The target is a Rieske 2Fe-2S domain-containing protein from Nitrosopumilales.

Target sequence: MSAKAKLELPDGSQANIKTFPVNHSETVIYPLTSDQTLNKESFRLWQFIRLPPELGGNKNDVSAFRMYSQICLHLWCLWKYWPDPGRKRGECPCHGSMYDPLNGKAFAGPASLQSPPSNVLPMLDLETDGNGNIWILPPIWSPNKNGVVGFGRFLKV

Starting binder: QSLAERIMRILRKVIERASPEDAEKFQAFLERLERDPGDEFYKHQVLRILEVYFDQHPEIRDAAQ

Predicted starting complex, target first:
């Protein structure tokens, strides 16, 4: 049985499609543990984004949302989503990599020069329950038919 | 040999061959994994970092065999 998890916001509430603002982001800890030292690890940090309207953020289902690893693909600084007009992108402060929120692809800076799929952020899949609460689906570790998995894969797709 | 043991062996080889700056970061990954080799989530995060790094450094990938 797969072990889905509540998408918990920093205030401890579960994210909900009816209340999370359009064109907004939060840093989310996943997997969340009882050990606060583990909860601070950078690998547990994710950018949870409700897309801007032009990218489908007004939809009332999980397709309006994205959840990406916050680890920059270049040399592992933490990037953030910036909702400002004229930005609406992920930005890494260390070397200037920039990420498209729709698909997680680096489009500027050093991460954008990396070979596919090493220029795409790992993404977690989401689902809603009957009340609009958002759940995180477990990541896929095993290789697909070409020896590559969607998250944590050793080989390229 | 366990996945954690294989990852740690690869990390040691990468540390030997990477630039001093990159090696320092890989050393931190190795030390954390040594503290809890049973952490399934952490193992896979390190593995994906190595996958991305090896795409950009095929000579190191090949040497780490």
């Amino acid at each position: 049985m797969s072990a889905k998890a509540k998408l918990e916001l920093p205030d401890g509430s579960q994210a909900n499609i009816k209340t999370f603002p359009v064109n907004h982001s939060e840093t989310v800890i996943y997997p969340l543990t009882s050990d606060q030292t583990l909860n601070k690890e950078s690998f547990r940090l994710w950018q949870f984004i409700r897309l801007p309207p032009e990218l489908g953020g007004n939809k009332n289902d999980v397709s309006a949302f994205r959840m990406y690893s916050q680890i920059c693909l270049h040399l592992w600084c933490l990037w953030k989503y910036w909702p400002d007009p004229g930005r609406k992108r992920g930005e890494c402060p260390c070397h200037g990599s920039m990420y498209d929120p729709l698909n997680g692809k680096a489009f500027a800076g050093p991460a954008s020069l990396q070979s596919p799929p090493s220029n795409v952020l790992p993404m977690l899949d989401l689902e809603t329950d009957g009340n609009g609460n958002i759940w995180i689906l477990p990541p896929i570790w095993s290789p697909n038919k070409n020896g590559v998995v969607g998250f944590g894969r050793f080989l390229k797709v | 040999q366990s996945l954690a043991e294989r990852i740690m062996r690869i990390l040691r080889k990468v540390i030997e061959r990477a630039s001093p700056e990159d090696a320092e970061k890989f050393q931190a990954f190795l030390e954390r994994l040594e503290r809890d080799p049973g952490d399934e989530f952490y193992k896979h995060q390190v593995l994906r970092i190595l996958e991305v790094y090896f795409d950009q450094h095929p000579e190191i990938r090949d040497a780490a065999q």

Every structure and effect described here is a computer prediction rather than a measurement.

## Design 1: R48F

What does R48F do in the binder's third helix?

Prediction: It is expected to help. R48 hydrogen-bonds to the target's S69 and rests against P122. Phenylalanine gives up that bond, keeps P122 and adds the target's L73 and F151. These nonpolar neighbors probably suit a ring better than a charge. This design becomes the reference, the best so far, on which subsequent changes are made.

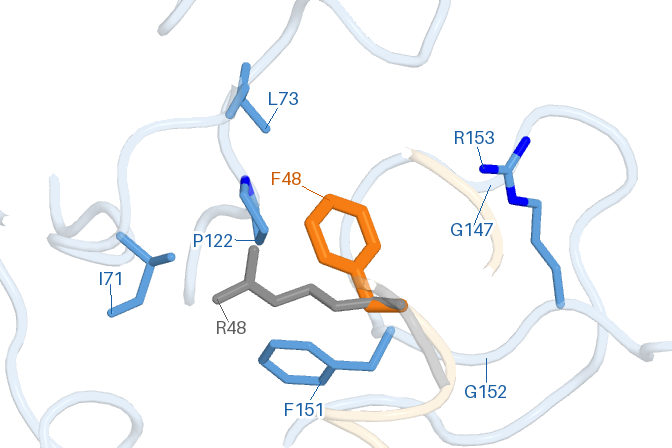
R48F, with the old side chain in gray, the new one in orange and target residues, including L73, P122 and F151, in blue. Here and below, any dashes link polar atoms that lie close in one sampled model; the text goes by what most predictions agree on, which may be fewer bonds.

## Design 2: Y42S

How does the binder fare with Y42S, near the start of helix 3?

Prediction: It comes out behind. Both tyrosine and serine touch the target's F43, but serine offers much less surface to that ring. The binder's neighboring F41 also trades the target's R44 for M1 and Y30. Y42 stays.

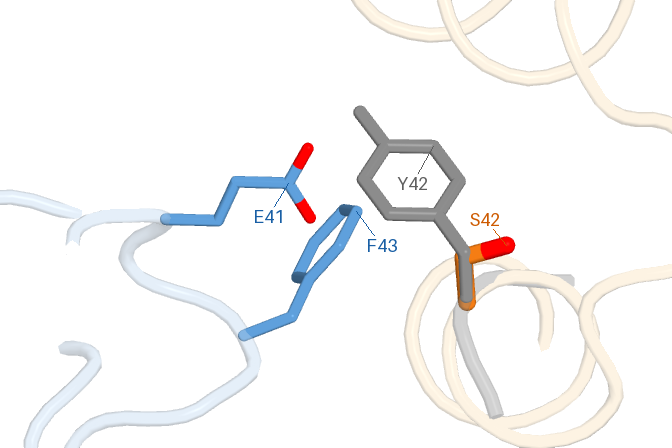
Y42S beside the target's E41 and F43.

## Design 3: Y42L

And what about Y42L, a larger, nonpolar replacement?

Prediction: The change is expected to hurt. Leucine still meets the target's F43, and the binder's F41 again loses the target's R44. With serine and leucine both behind, the position seems to favor tyrosine's aromatic shape over hydrophobicity alone. The reference stands.

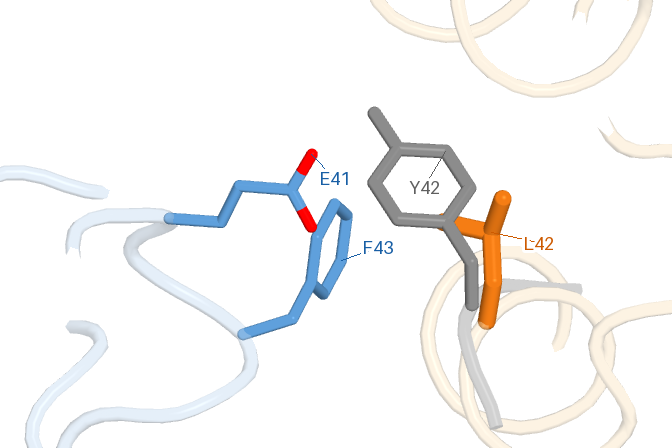
Y42L with the target's E41 and F43.

## Design 4: F54Y/D55R

What happens with F54Y/D55R, late in helix 3?

Prediction: Predicted affinity is much lower. Y54 touches the target's L155 as phenylalanine does. R55 keeps aspartate's hydrogen bond to the target's S118 but no longer packs against it. It also brings positive charge near the target's R153, a plausible cost, though the changes are not tested separately. Neither is kept.

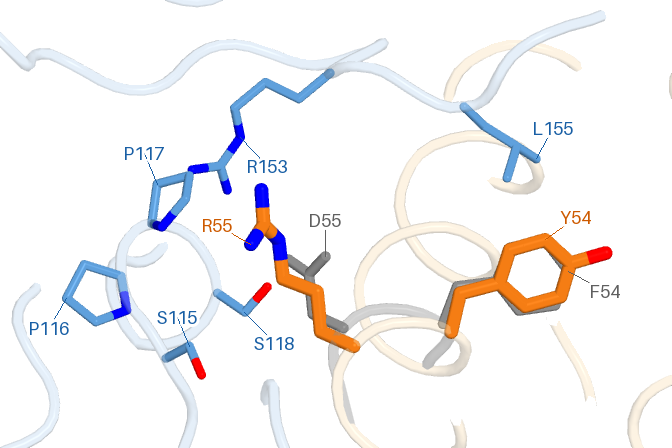
F54Y/D55R near the target's S118, R153 and L155.

## Design 5: R9Q/V52P

What is the effect of R9Q in helix 1 together with V52P in helix 3?

Prediction: The pair is predicted to be very harmful. Glutamine loses R9's contact with the target's V157. Proline still touches the target's S118, as valine does, but the binder's D55 stops packing there. Proline cannot donate a backbone hydrogen bond, so a disturbed helix is a likely explanation. Both changes are dropped.

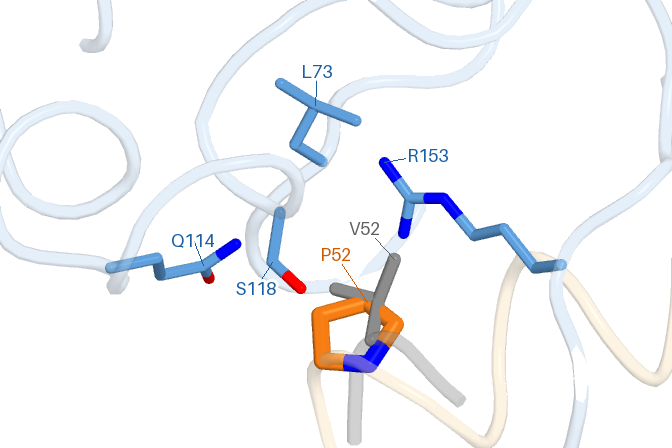
V52P among the target's L73, Q114, S118 and R153.

## Design 6: I10L/Q45M

Where does I10L/Q45M, in helices 1 and 3, leave the binder?

Prediction: It comes out ahead. L10 only grazes the target's L155 and V157, which isoleucine packs against. M45 keeps glutamine's partners, the target's F43 and F151, and its nonpolar chain may suit those rings better. The binder's Q56 also gains hydrogen bonds to the target's Q114 and the backbone of L73 and H74. The credit cannot be divided, and both changes enter the reference.

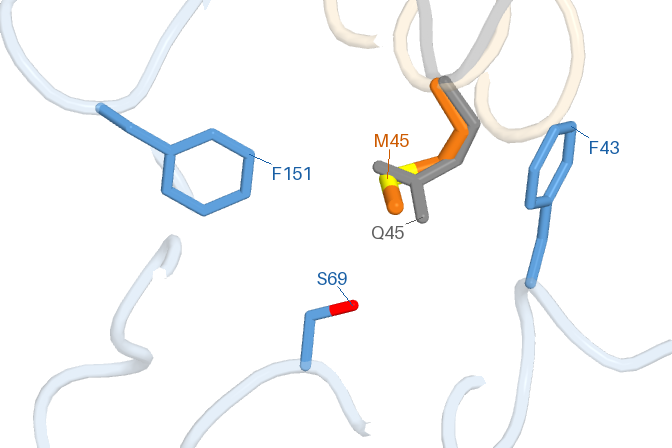
Q45M with the target's F43, S69 and F151.

## Design 7: H44D/Y53M

What follows from replacing two rings in helix 3 with H44D/Y53M?

Prediction: Predicted affinity is lower. D44 still touches the target's W141, but puts a negative charge where histidine offers a ring. M53 loses tyrosine's contact with the target's W76, as does the binder's F29. Poorer packing at either tryptophan could be responsible. The reference is unchanged.

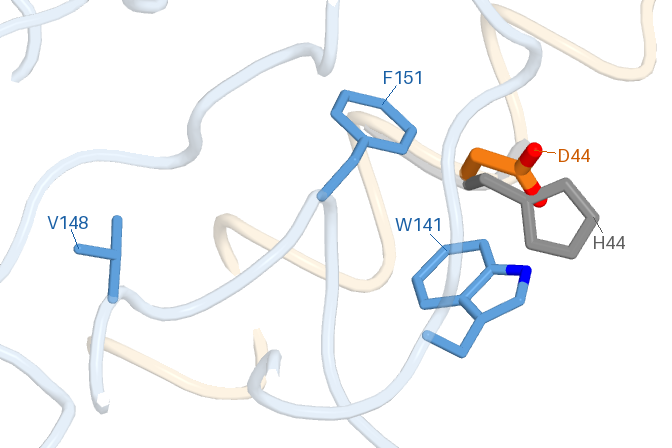
H44D near the target's W141, V148 and F151.

## Design 8: V52A

Does V52A, a smaller side chain in helix 3, make a difference?

Prediction: It is predicted to be harmful. Valine packs against the target's L73 and S118, which alanine hardly reaches, and the binder's Q56 loses its bond to the L73 backbone. Although alanine favors helices, valine's extra bulk appears to matter more here. V52 remains.

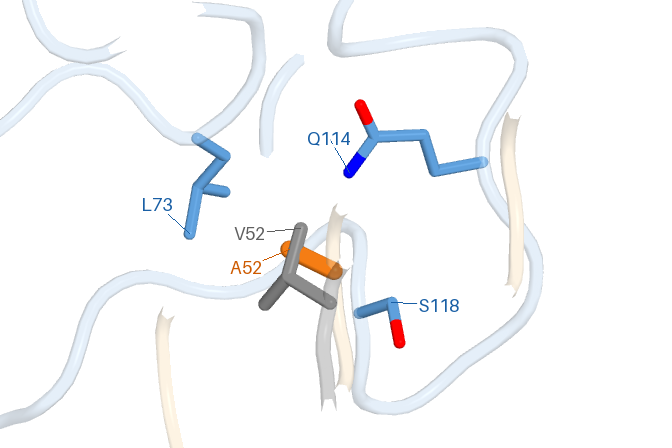
V52A facing the target's L73, Q114 and S118.

## Design 9: L47I/D55S

How does helix 3 respond to L47I/D55S?

Prediction: The pair is predicted to be harmless, with no clear gain. Isoleucine preserves leucine's contacts with the target's V148 and L155, and serine preserves aspartate's hydrogen bond to the target's S118. Keeping those interactions may be enough. Neither change is carried forward.

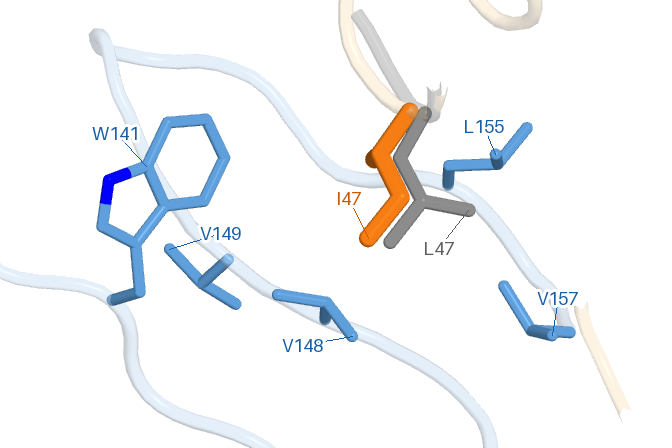
L47I near the target's V148, L155 and V157.

## Design 10: F41W/E51D

What comes of F41W/E51D, both in helix 3?

Prediction: The pair is predicted to be helpful. F41 lies against the target's P31, F43, R44 and W46. The larger tryptophan keeps P31, R44 and W46, extends to M1, Y30, P139 and F151, and uses its ring NH to hydrogen-bond to the F43 backbone.

The shorter D51 retains glutamate's contacts with the target's R153 and L155 and forms a salt bridge with R153, as the binder's D55 now does too. The broader packing, the charge pairing or both may outweigh the backbone bonds that the binder's Q56 loses. This is the new reference.

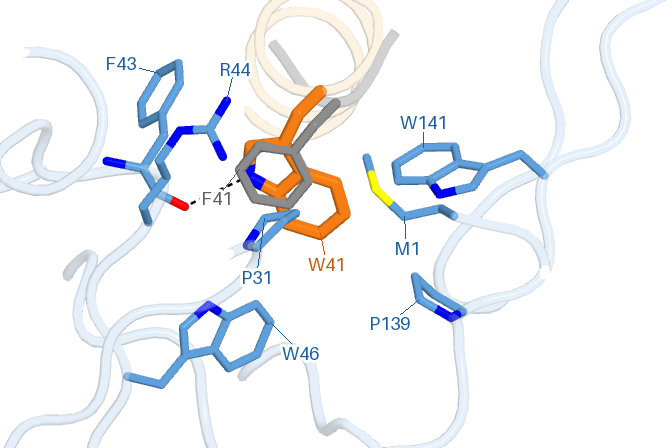
F41W among the target's M1, P31, F43, R44, W46 and P139.

## Design 11: R32K/V46Y

What does R32K in helix 2 do alongside V46Y in helix 3?

Prediction: The design comes out far behind. Lysine maintains arginine's salt bridge to the target's E41, and tyrosine, like valine, touches the target's F43. The binder's Y42 even gains contacts with the target's L38 and E41. The bulky Y46 may crowd its surroundings, but the contacts do not explain the drop. Both changes are set aside.

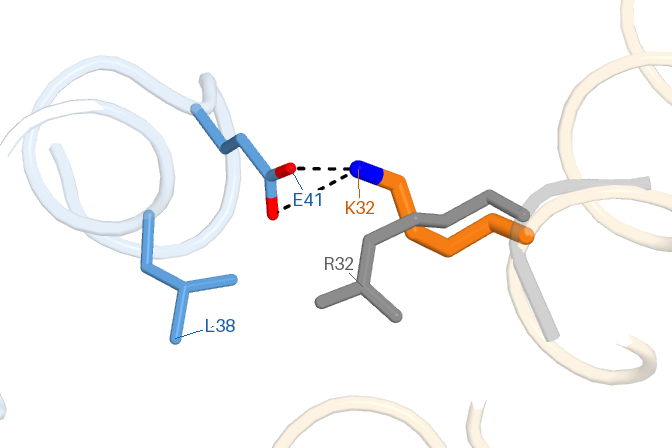
R32K next to the target's L38 and E41.

## Design 12: Q56R

What about Q56R, toward the end of helix 3?

Prediction: Predicted affinity is about the same. Glutamine rests on the target's Q114, while arginine also hydrogen-bonds to it and to the H74 backbone. Elsewhere, the target's W76 gains the binder's V52 but loses F26. New hydrogen bonds must compete with water, which may limit their value. Q56 stays.

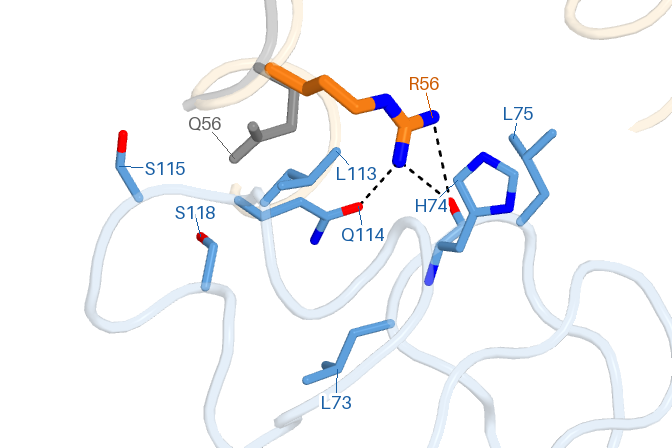
Q56R near the target's H74 and Q114.

## Design 13: Y42Q/D55H

How does Y42Q/D55H, at opposite ends of helix 3, compare?

Prediction: It is expected to hurt considerably. Q42 still touches the target's F43 but lacks a ring, like the earlier replacements there. H55 keeps aspartate's contacts with the target's S118 but loses the salt bridge to R153, and the binder's D51 stops packing against that arginine. Both changes may contribute, and neither is kept.

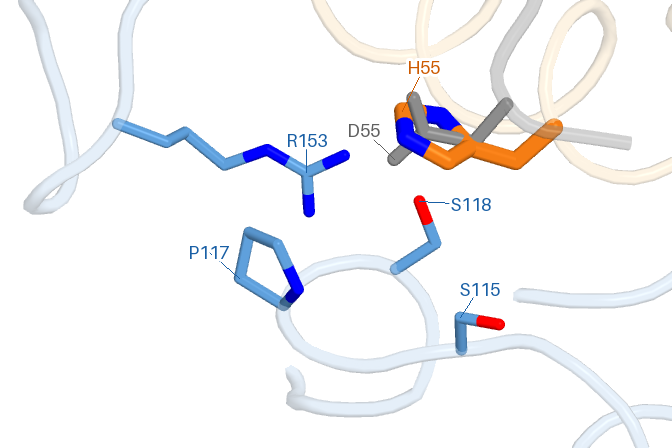
D55H beside the target's S118 and R153.

## Design 14: R9E

What happens when R9E reverses a charge in helix 1?

Prediction: The change is predicted to be harmless. In this reference R9 only brushes the target's V157, and glutamate makes no lasting contact. That tolerance points toward proline as the main cost in R9Q/V52P. With nothing gained, R9 is retained.

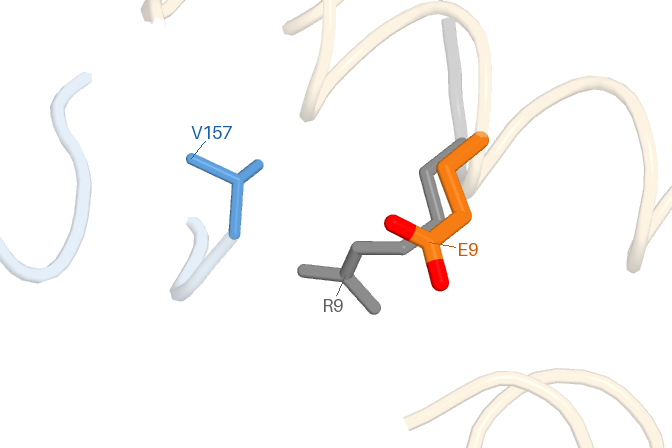
R9E near the target's V157.

## Design 15: F54M

How does F54M, a ring swapped for a flexible chain in helix 3, turn out?

Prediction: It comes out roughly level. Methionine loses phenylalanine's contact with the target's L155, while the binder's L10 and L47 pick up the target's V157, perhaps compensating. The ring seems dispensable, but the reference keeps F54.

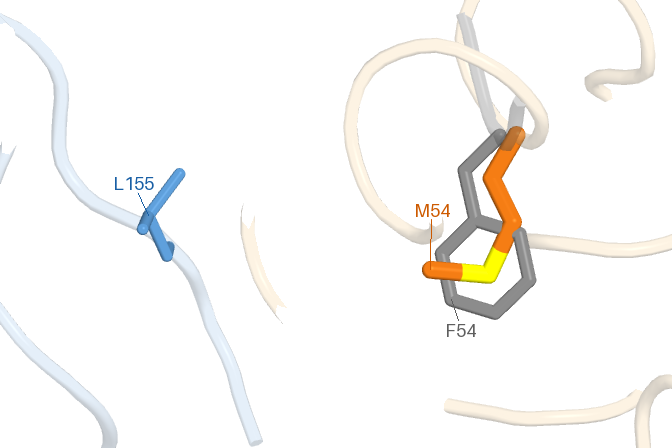
F54M with the target's L155.

## Design 16: W41Q/Y53N

What is the result of placing amides in helix 3 with W41Q/Y53N?

Prediction: Predicted affinity is far lower. Q41 touches only the target's P31 and F43, giving up tryptophan's broad packing and backbone hydrogen bond. N53 scarcely reaches the target's W76, tyrosine's partner. The binder's F29 and V46 also lose the target's F43. Lost aromatic packing is the likely cause, though each change's share is unknown. Neither is adopted.

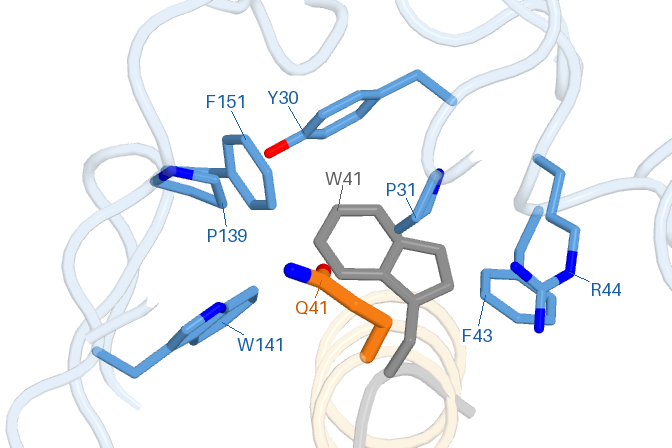
W41Q among the target's Y30, P31, F43, R44, P139 and F151.

## What the target wants

The best binder overall is design 10, carrying I10L/F41W/Q45M/R48F/E51D, and its predicted affinity is much higher than that of the starting binder.

Final sequence: QSLAERIMRLLRKVIERASPEDAEKFQAFLERLERDPGDEWYKHMVLFILDVYFDQHPEIRDAAQ

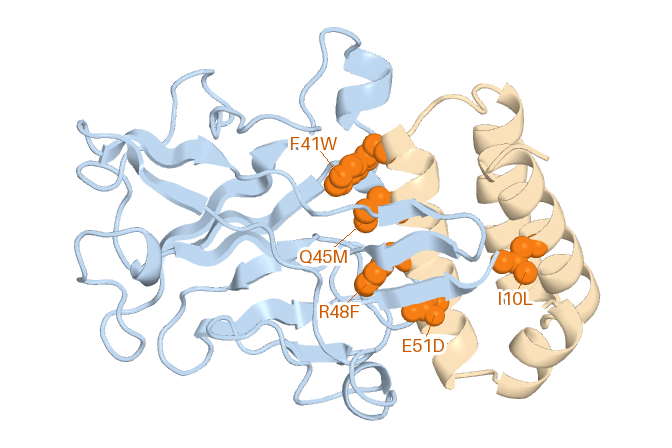
The final complex, with the target in pale blue, the binder in pale orange and side chains that differ from the start as orange spheres.

The predictions favor a largely nonpolar, aromatic face on the binder's third helix. The clearest single changes support phenylalanine at 48 against the target's L73, P122 and F151, tyrosine at 42 against F43, and valine at 52 near S118. Paired changes support tryptophan at 41 by the target's P31 and W46, methionine at 45 against F43 and F151, and, more tentatively, rings at 44 and 53 against W141 and W76. From helix 2, the binder's F26 and F29 also cover the target's W76.

Around that core, the predictions favor aspartates at binder positions 51 and 55 facing the target's R153, although serine at 55 is tolerated in an earlier reference. Positions 9, 54 and 56 allow some freedom. The things to avoid are removing the rings at 41, 42 or 53, putting alanine or proline at 52, and possibly placing tyrosine at 46 or arginine or histidine at 55. Apart from those at 42 and alanine at 52, these cautions rest on paired changes.